How can a binder grip a surface made entirely of loops, where greasy side chains lie among polar groups and exposed backbone? It has to cover the former without leaving the latter short of hydrogen-bond partners. That is the problem at this site on a plastocyanin/azurin family copper-binding protein from Nisaea.

Target sequence: MAPRTRTRIARSLALATAGAWLSVGALSAATPAVIEQAGIAFRPKAVTIKAGEHVLFLNSDVFGHNVYSDTEGGAFDIGLQNSGSEVAVTFENPGRFILRCRIHPKMRATVTVTE

Starting design, a helical minibinder of 94 residues: DFERVKRDLREVIRELLRAKRRGREREARRAIRRLKRLLDRYEDELEEMKRNPKLRLKYEALIMIYEIYENAKGFKNGMLYEQIKKASEIFFAQ

Co-folded model of the target and the binder:
């Protein structure tokens, strides 16, 4: 059961929403986990969040990237993530989710989701 | 020599861009095979580029052109074309 990728925020549509998600993240009392894509790598390569929280994927490279997971119980694929864009992915279920990029296969990170 | 690497790669990358723009997959595969041979031929020069901060971005752009073709076939052809074109512009910039 994994509606984990429904929170996608496009750059233009997310101008108020991108400002709002940063503001909403602050109102939620916890700094959201951020995974940056820079130097053709995920940074950091591991984060831990609670079920129901989201990770912000920030593409700080000049290249396009992608984030997907084939981990059973929570597969998702955000499609092409353009340079400078931010995409939020909500992780509903506990587990360890291996993240990859379809464009750069050596990129790998882990999201650990706890109760 | 970065300039020699640029000279030899220019025709192959132009051919790849033309093939991708027109959806001519057989020609794109041929261009990628030629690109791979040049990447192997220039392995030492490419490693020097990778380690040089002034050339690192150009190195990464070239590698992306190769890897996006090999690994991102599920993306639409027009999106691939635009990413390859952007990387080419970075690689060949002054």
């Amino acid at each position: 059961m994994a509606p984990r990728t429904r929170t996608r925020i496009a750059r233009s549509l997310a101008l108020a929403t991108a400002g709002a998600w940063l503001s909403v993240g602050a109102l939620s009392a916890a700094t959201p986990a951020v995974i940056e894509q820079a130097g053709i790598a995920f940074r950091p390569k591991a984060v831990t969040i609670k079920a129901g929280e989201h990770v912000l994927f920030l593409n700080s490279d000049v290249f396009g990237h992608n984030v997907y997971s084939d981990t059973e119980g929570g597969a998702f694929d955000i499609g092409l993530q353009n340079s400078g864009s931010e995409v939020a992915v909500t992780f509903e279920n506990p587990g360890r989710f291996i993240l990859r990029c379809r464009i750069h296969p050596k990129m790998r990170a882990t999201v650990t989701v706890t109760e | 020599d970065f300039e020699r690497v640029k000279r030899d790669l220019r025709e192959v990358i132009r051919e790849l861009l033309r093939a991708k723009r027109r959806g001519r997959e057989r020609e794109a595969r041929r261009a990628i095979r030629r690109l791979k041979r040049l990447l192997d031929r220039y392995e030492d020069e490419l490693e020097e580029m990778k380690r040089n901060p002034k050339l690192r971005l150009k190195y990464e752009a070239l590698i992306m052109i190769y890897e996006i073709y090999e690994n991102a076939k599920g993306f639409k052809n027009g999106m691939l074309y635009e990413q390859i074109k952007k990387a080419s512009e970075i690689f060949f910039a002054q």

All structures and binding effects here are computed, and none is measured. Each design makes one substitution in the template, the best binder so far.

## Design 1: Glu60→Ser

Might Glu60→Ser be expected to bind more poorly? Yes, poorer binding is expected. Glu60, on helix 3, lies against target Ile40 and Phe63. Serine, probably too short to cover them, yields no reliable bound model. The starting design remains the template.

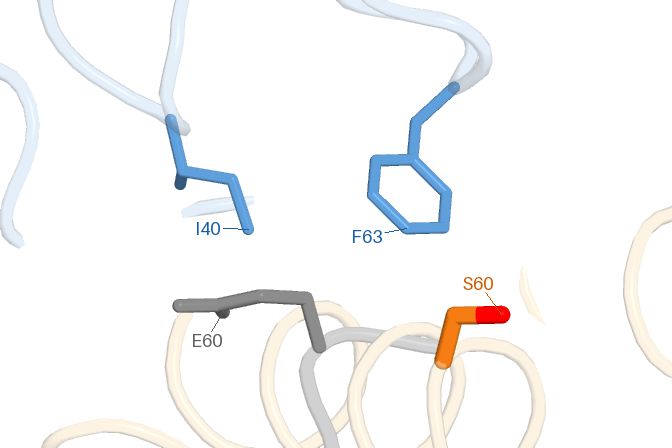
Glu60→Ser laid onto the template's pose, with the old side chain gray, the new one orange, and target Ile40 and Phe63 blue. Each close-up shows one of several predicted models, with close polar atoms joined by dashes; some don't hold up in repeat predictions, and the text doesn't count them.

## Design 2: Met79→Glu

Met79→Glu: good idea or bad idea for binding? Good idea; predicted affinity rises. Either side chain rests on target Leu80 from helix 4, so the contacts do not explain the gain. This design becomes the template.

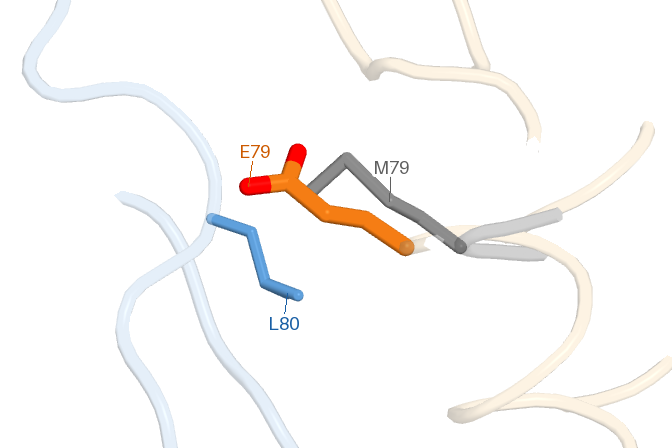
Met79→Glu beside target Leu80.

## Design 3: Glu79→Asp

Is the interaction likely to be reinforced by Glu79→Asp? No, it is likely left about as is. The shorter acid still meets target Leu80, and binder Met64 picks up target His104. The acid's length seems to matter little, and Glu79 stays.

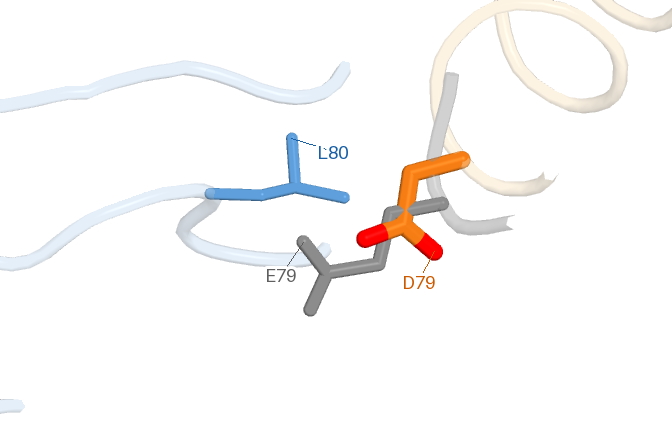
Glu79→Asp beside target Leu80.

## Design 4: Asn71→Glu

Is the Asn71→Glu version a better binder than the template? No, it is predicted to be far poorer. Asn71, on helix 3, hydrogen-bonds to the backbone of target Arg102. Glutamate cannot donate a hydrogen bond, which may be why the binder's placement becomes uncertain. Asn71 stays.

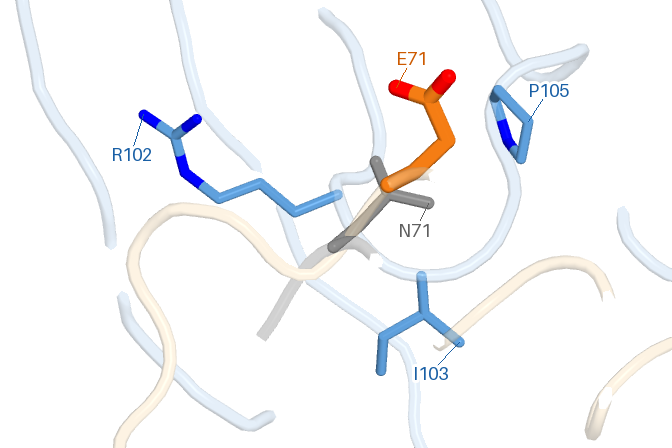
Asn71→Glu with target Arg102, Ile103 and Pro105.

## Design 5: Gln83→His

Should Gln83→His be a priority when choosing binders to make? No; predicted binding falls sharply. Gln83, on helix 4, hydrogen-bonds to the backbone of target Gly64 and leans on Leu80. Histidine gives no convincing complex, perhaps because its ring cannot match the amide's reach. Gln83 is kept.

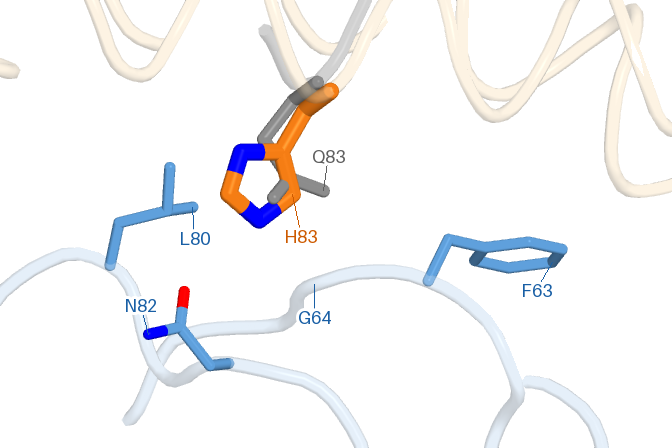
Gln83→His with target Phe63, Gly64, Leu80 and Asn82.

## Design 6: Leu57→Ile

Might Leu57→Ile be expected to weaken binding? No; predicted binding is similar. Each isomer presses on target Phe63 from helix 3, suggesting that this hydrophobic contact tolerates different branching. The template keeps Leu57.

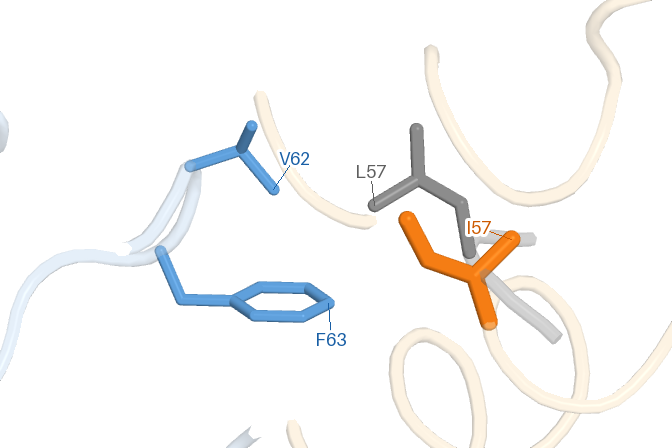
Leu57→Ile with target Val62 and Phe63.

## Design 7: Ala61→Trp

Is Ala61→Trp a good or a bad idea? A bad one; computed binding drops steeply. Ala61, on helix 3, sits against target Phe63. Tryptophan probably finds no room where a methyl group fits, and no dependable binding mode emerges. Ala61 stays.

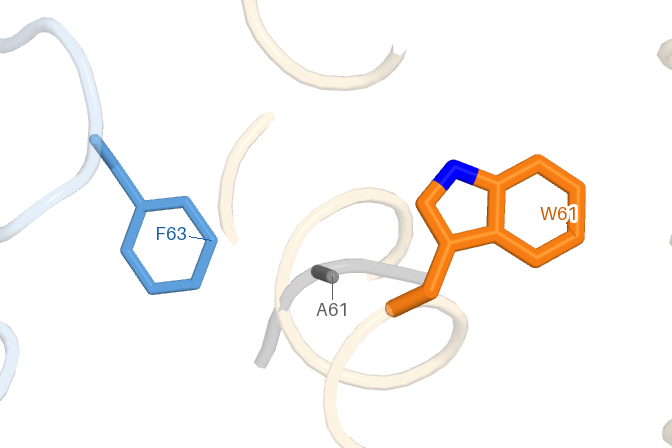
Ala61→Trp laid onto the template's pose, with target Phe63.

## Design 8: Phe75→Asn

Is Phe75→Asn likely to reinforce the interaction? No, it is predicted to undermine it severely. From a binder loop, Phe75 nestles against target Asn66, Gly79, Leu80 and Ile103. Small, polar asparagine presumably cannot replace that broad ring, and the docking becomes uncertain. Phe75 is retained.

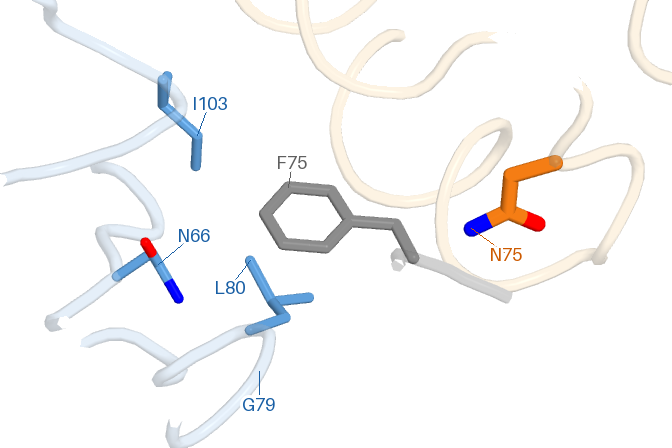
Phe75→Asn laid onto the template's pose, with target Asn66, Gly79, Leu80 and Ile103.

## Design 9: Lys73→Val

Does Lys73→Val make a better binder than the template? No, they are on par in the model. Lysine and valine alike only graze target Arg102 from the loop, so little seems to be at stake. Lys73 stays.

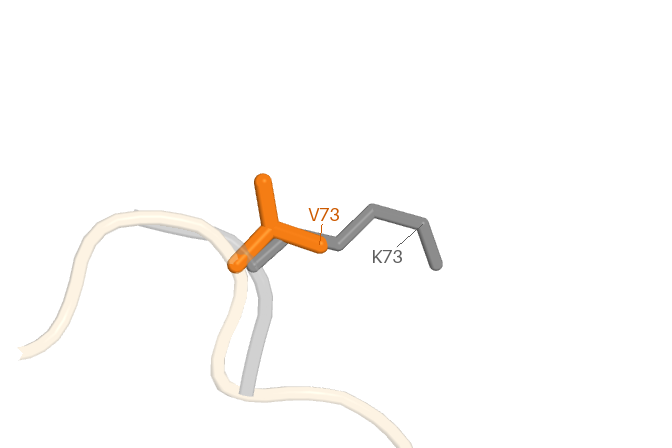
Lys73→Val, with no target residue close enough to draw.

## Design 10: Phe75→Glu

Should Phe75→Glu be prioritized? No; expected binding falls a long way. The ring that covers target Asn66, Gly79, Leu80 and Ile103 is gone, and no trustworthy complex results. Burying a charge against leucine and isoleucine is probably costly. Phe75 stays.

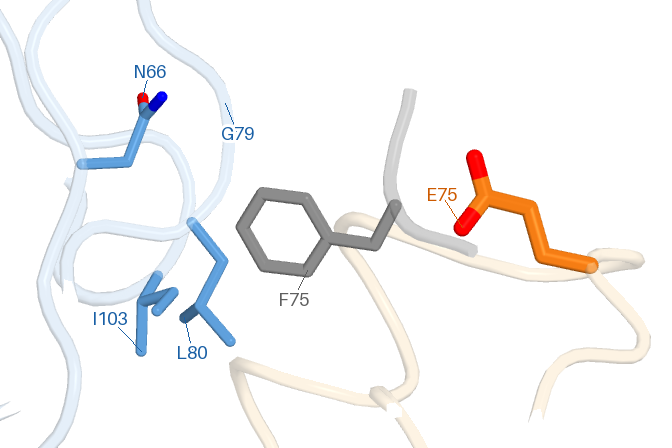
Phe75→Glu laid onto the template's pose, with target Asn66, Gly79, Leu80 and Ile103.

## Design 11: Ile90→Gln

Might the Ile90→Gln variant bind more poorly? Yes, much poorer binding is expected. Ile90, on helix 4, contacts target Phe63 in the template. Glutamine leaves the bound arrangement in doubt, plausibly because a polar amide is a poor cover for that ring. Ile90 is kept.

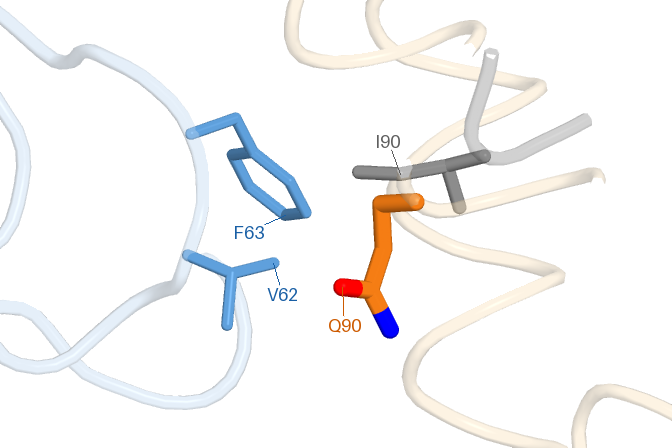
Ile90→Gln with target Val62 and Phe63.

## Design 12: Lys73→Arg

Lys73→Arg: good or bad for binding? Neither, really; predicted binding holds about steady. Lysine brushes target Arg102, while arginine makes no lasting contact, again suggesting a peripheral position. The template is unchanged.

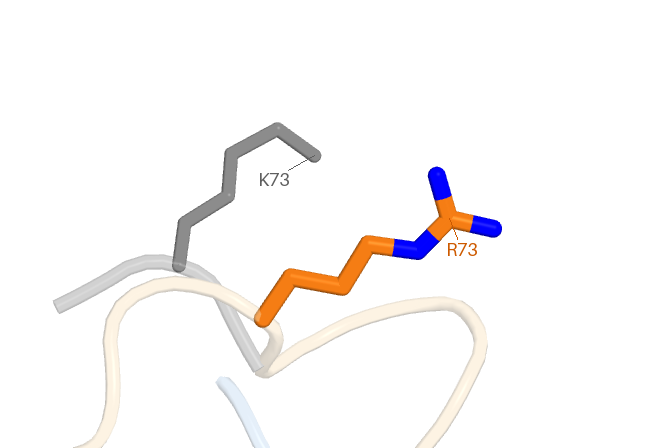
Lys73→Arg, with no target residue near enough to show.

## Design 13: Gln83→Phe

Is the interaction likely to be strengthened by Gln83→Phe? No, it is greatly weakened in the prediction. Phenylalanine might suit target Leu80, but its side chain cannot hydrogen-bond to the Gly64 backbone. That loss, or the added bulk, may explain why no clear fit appears. Gln83 stays.

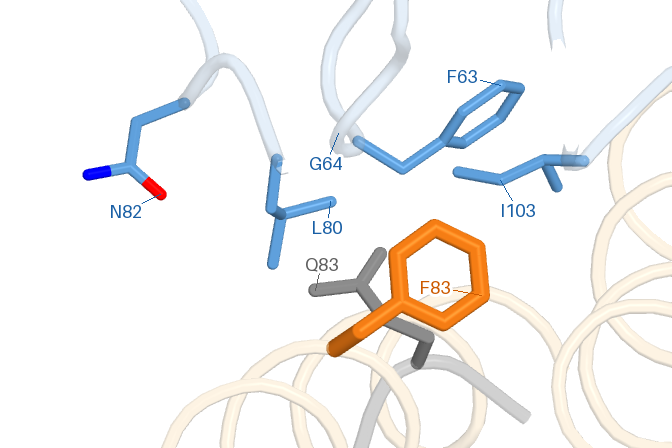
Gln83→Phe with target Phe63, Gly64, Leu80, Asn82 and Ile103.

## Design 14: Gln83→Tyr

Does the Gln83→Tyr version outdo the template? No, it is modelled as a far poorer binder, with no settled placement. Tyrosine offers a hydroxyl, but probably holds it too far out to reproduce glutamine's bond to target Gly64. Gln83 remains.

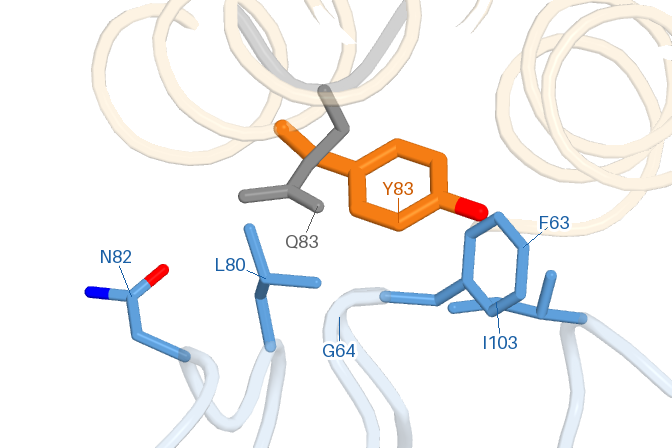
Gln83→Tyr with target Phe63, Gly64, Leu80, Asn82 and Ile103.

## Design 15: Met64→Tyr

Does Met64→Tyr deserve priority? Yes; predicted binding rises greatly. In the template, Met64 on helix 3 touches target Phe63 and Ile103. Tyrosine keeps these, adds target Gly64 and His104, and hydrogen-bonds to that glycine's backbone. The gain plausibly comes from a ring that covers greasy surface while its hydroxyl satisfies the backbone.

Elsewhere, binder Asn71 now lies against target Ile103 and bonds to its backbone, while binder Glu67 loses touch with target Pro105. This design, which also carries Glu79, becomes the template.

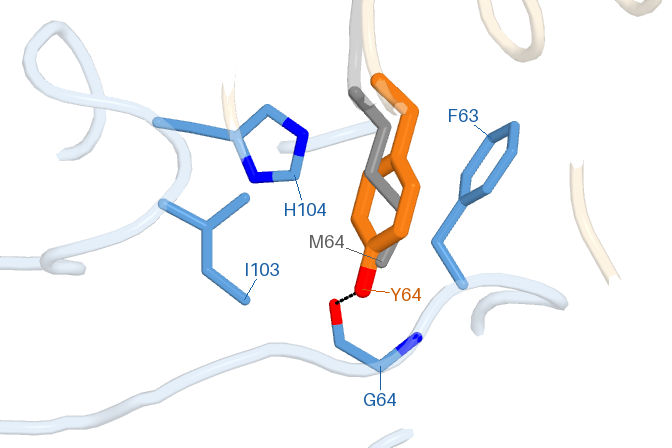
Met64→Tyr with target Phe63, Gly64, Ile103 and His104.

## Design 16: Gly74→Lys

Might Gly74→Lys be expected to bind more poorly? No; computed binding is similar. Gly74, in the loop, has no persistent target contact. Lysine reaches target Arg102 but brings positive charges together, so packing and repulsion may cancel. Gly74 stays.

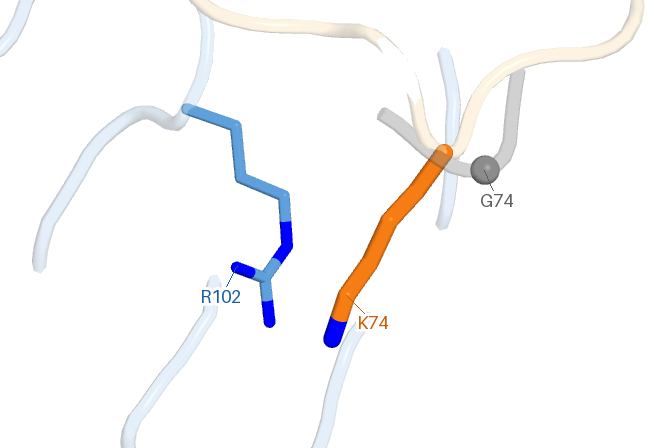
Gly74→Lys beside target Arg102.

## Design 17: Glu60→Arg

Glu60→Arg: good idea or bad idea? Bad idea; predicted binding drops heavily. Glutamate fits against target Ile40 and Phe63, whereas arginine produces no credible complex. Since serine also loses ground, the position may need glutamate's size, its charge, or both. Glu60 is kept.

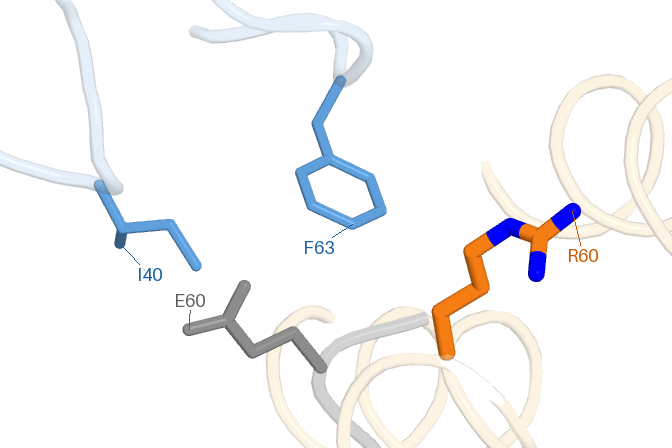
Glu60→Arg laid onto the template's pose, with target Ile40 and Phe63.

## Design 18: Gln83→Lys

Is Gln83→Lys likely to reinforce the interaction? No, it is expected to undermine it badly. In this template, Gln83 hydrogen-bonds to target Asn82 as well as the Gly64 backbone, and still touches Leu80. Lysine leaves the binding mode unresolved, perhaps because its charged tip only donates hydrogen bonds, while an amide also accepts them. Gln83 stays.

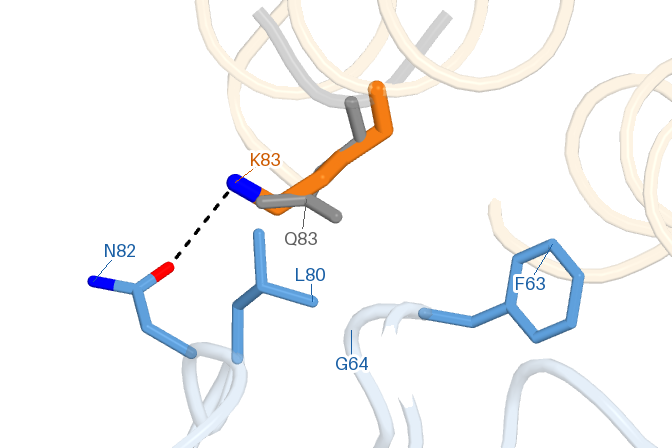
Gln83→Lys with target Phe63, Gly64, Leu80 and Asn82.

## Design 19: Lys86→Ile

Should Lys86→Ile be high on the list to make? No; predicted binding falls. Lys86, on helix 4, bonds to the backbone of target Val62 in the starting design but has no stable target contact in this template. Isoleucine only skims Val62, so the contacts leave the loss unexplained. Lys86 stays.

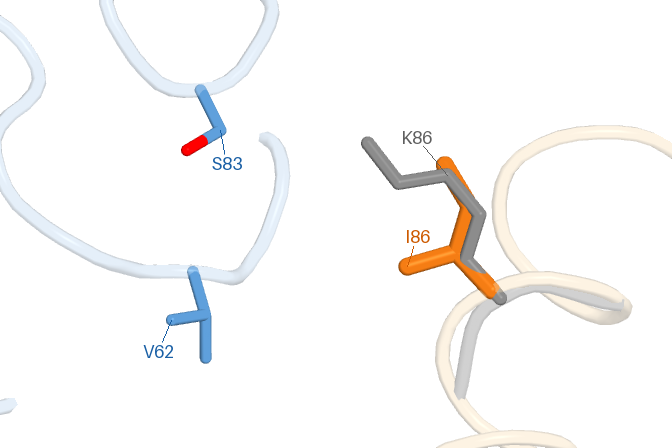
Lys86→Ile with target Val62 and Ser83.

## What this target wants

The best design is design 15, which combines Met79→Glu and Met64→Tyr. It is predicted to bind far better than the start, and its interface is modelled with confidence.

Final sequence: DFERVKRDLREVIRELLRAKRRGREREARRAIRRLKRLLDRYEDELEEMKRNPKLRLKYEALIYIYEIYENAKGFKNGELYEQIKKASEIFFAQ

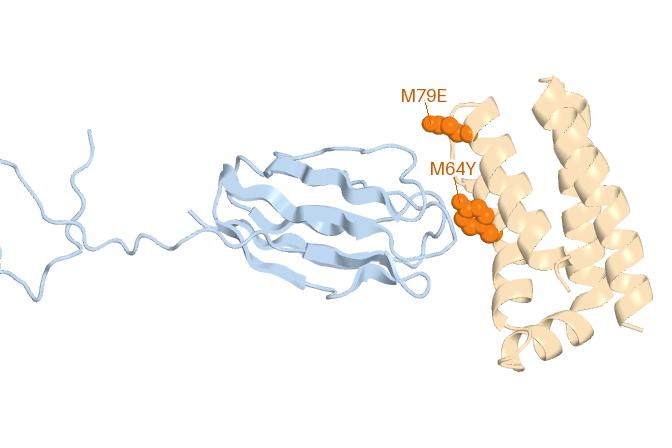
The final complex, with the target pale blue, the binder pale orange, and the substituted side chains Tyr64 and Glu79 as orange spheres.

The predictions favor close packing over the target's hydrophobic loop residues. Binder Leu57, Glu60, Ala61 and Tyr64 surround target Phe63. Binder Tyr64, Ile68 and Phe75 cover target Ile103, with Phe75 also reaching target Leu80, and binder Ile90 ends up against target Val62. Among the side chains tried, the preferred ones are leucine or isoleucine at 57, glutamate at 60, small alanine at 61, and nonpolar phenylalanine and isoleucine at 75 and 90. Either acid serves at 79, for reasons that remain unclear.

They also favor neutral polar groups that meet the target's backbone: binder Tyr64 and Gln83 at target Gly64, and binder Asn71 at target Ile103. Gln83 looks especially exacting, since histidine, phenylalanine, tyrosine and lysine all fare far worse.

The same predictions argue against bulk at binder position 61, polar replacements at 75 or 90, an acid at 71, serine or arginine at 60, and isoleucine at 86. The substitutions tried at loop positions 73 and 74 make little difference to expected binding.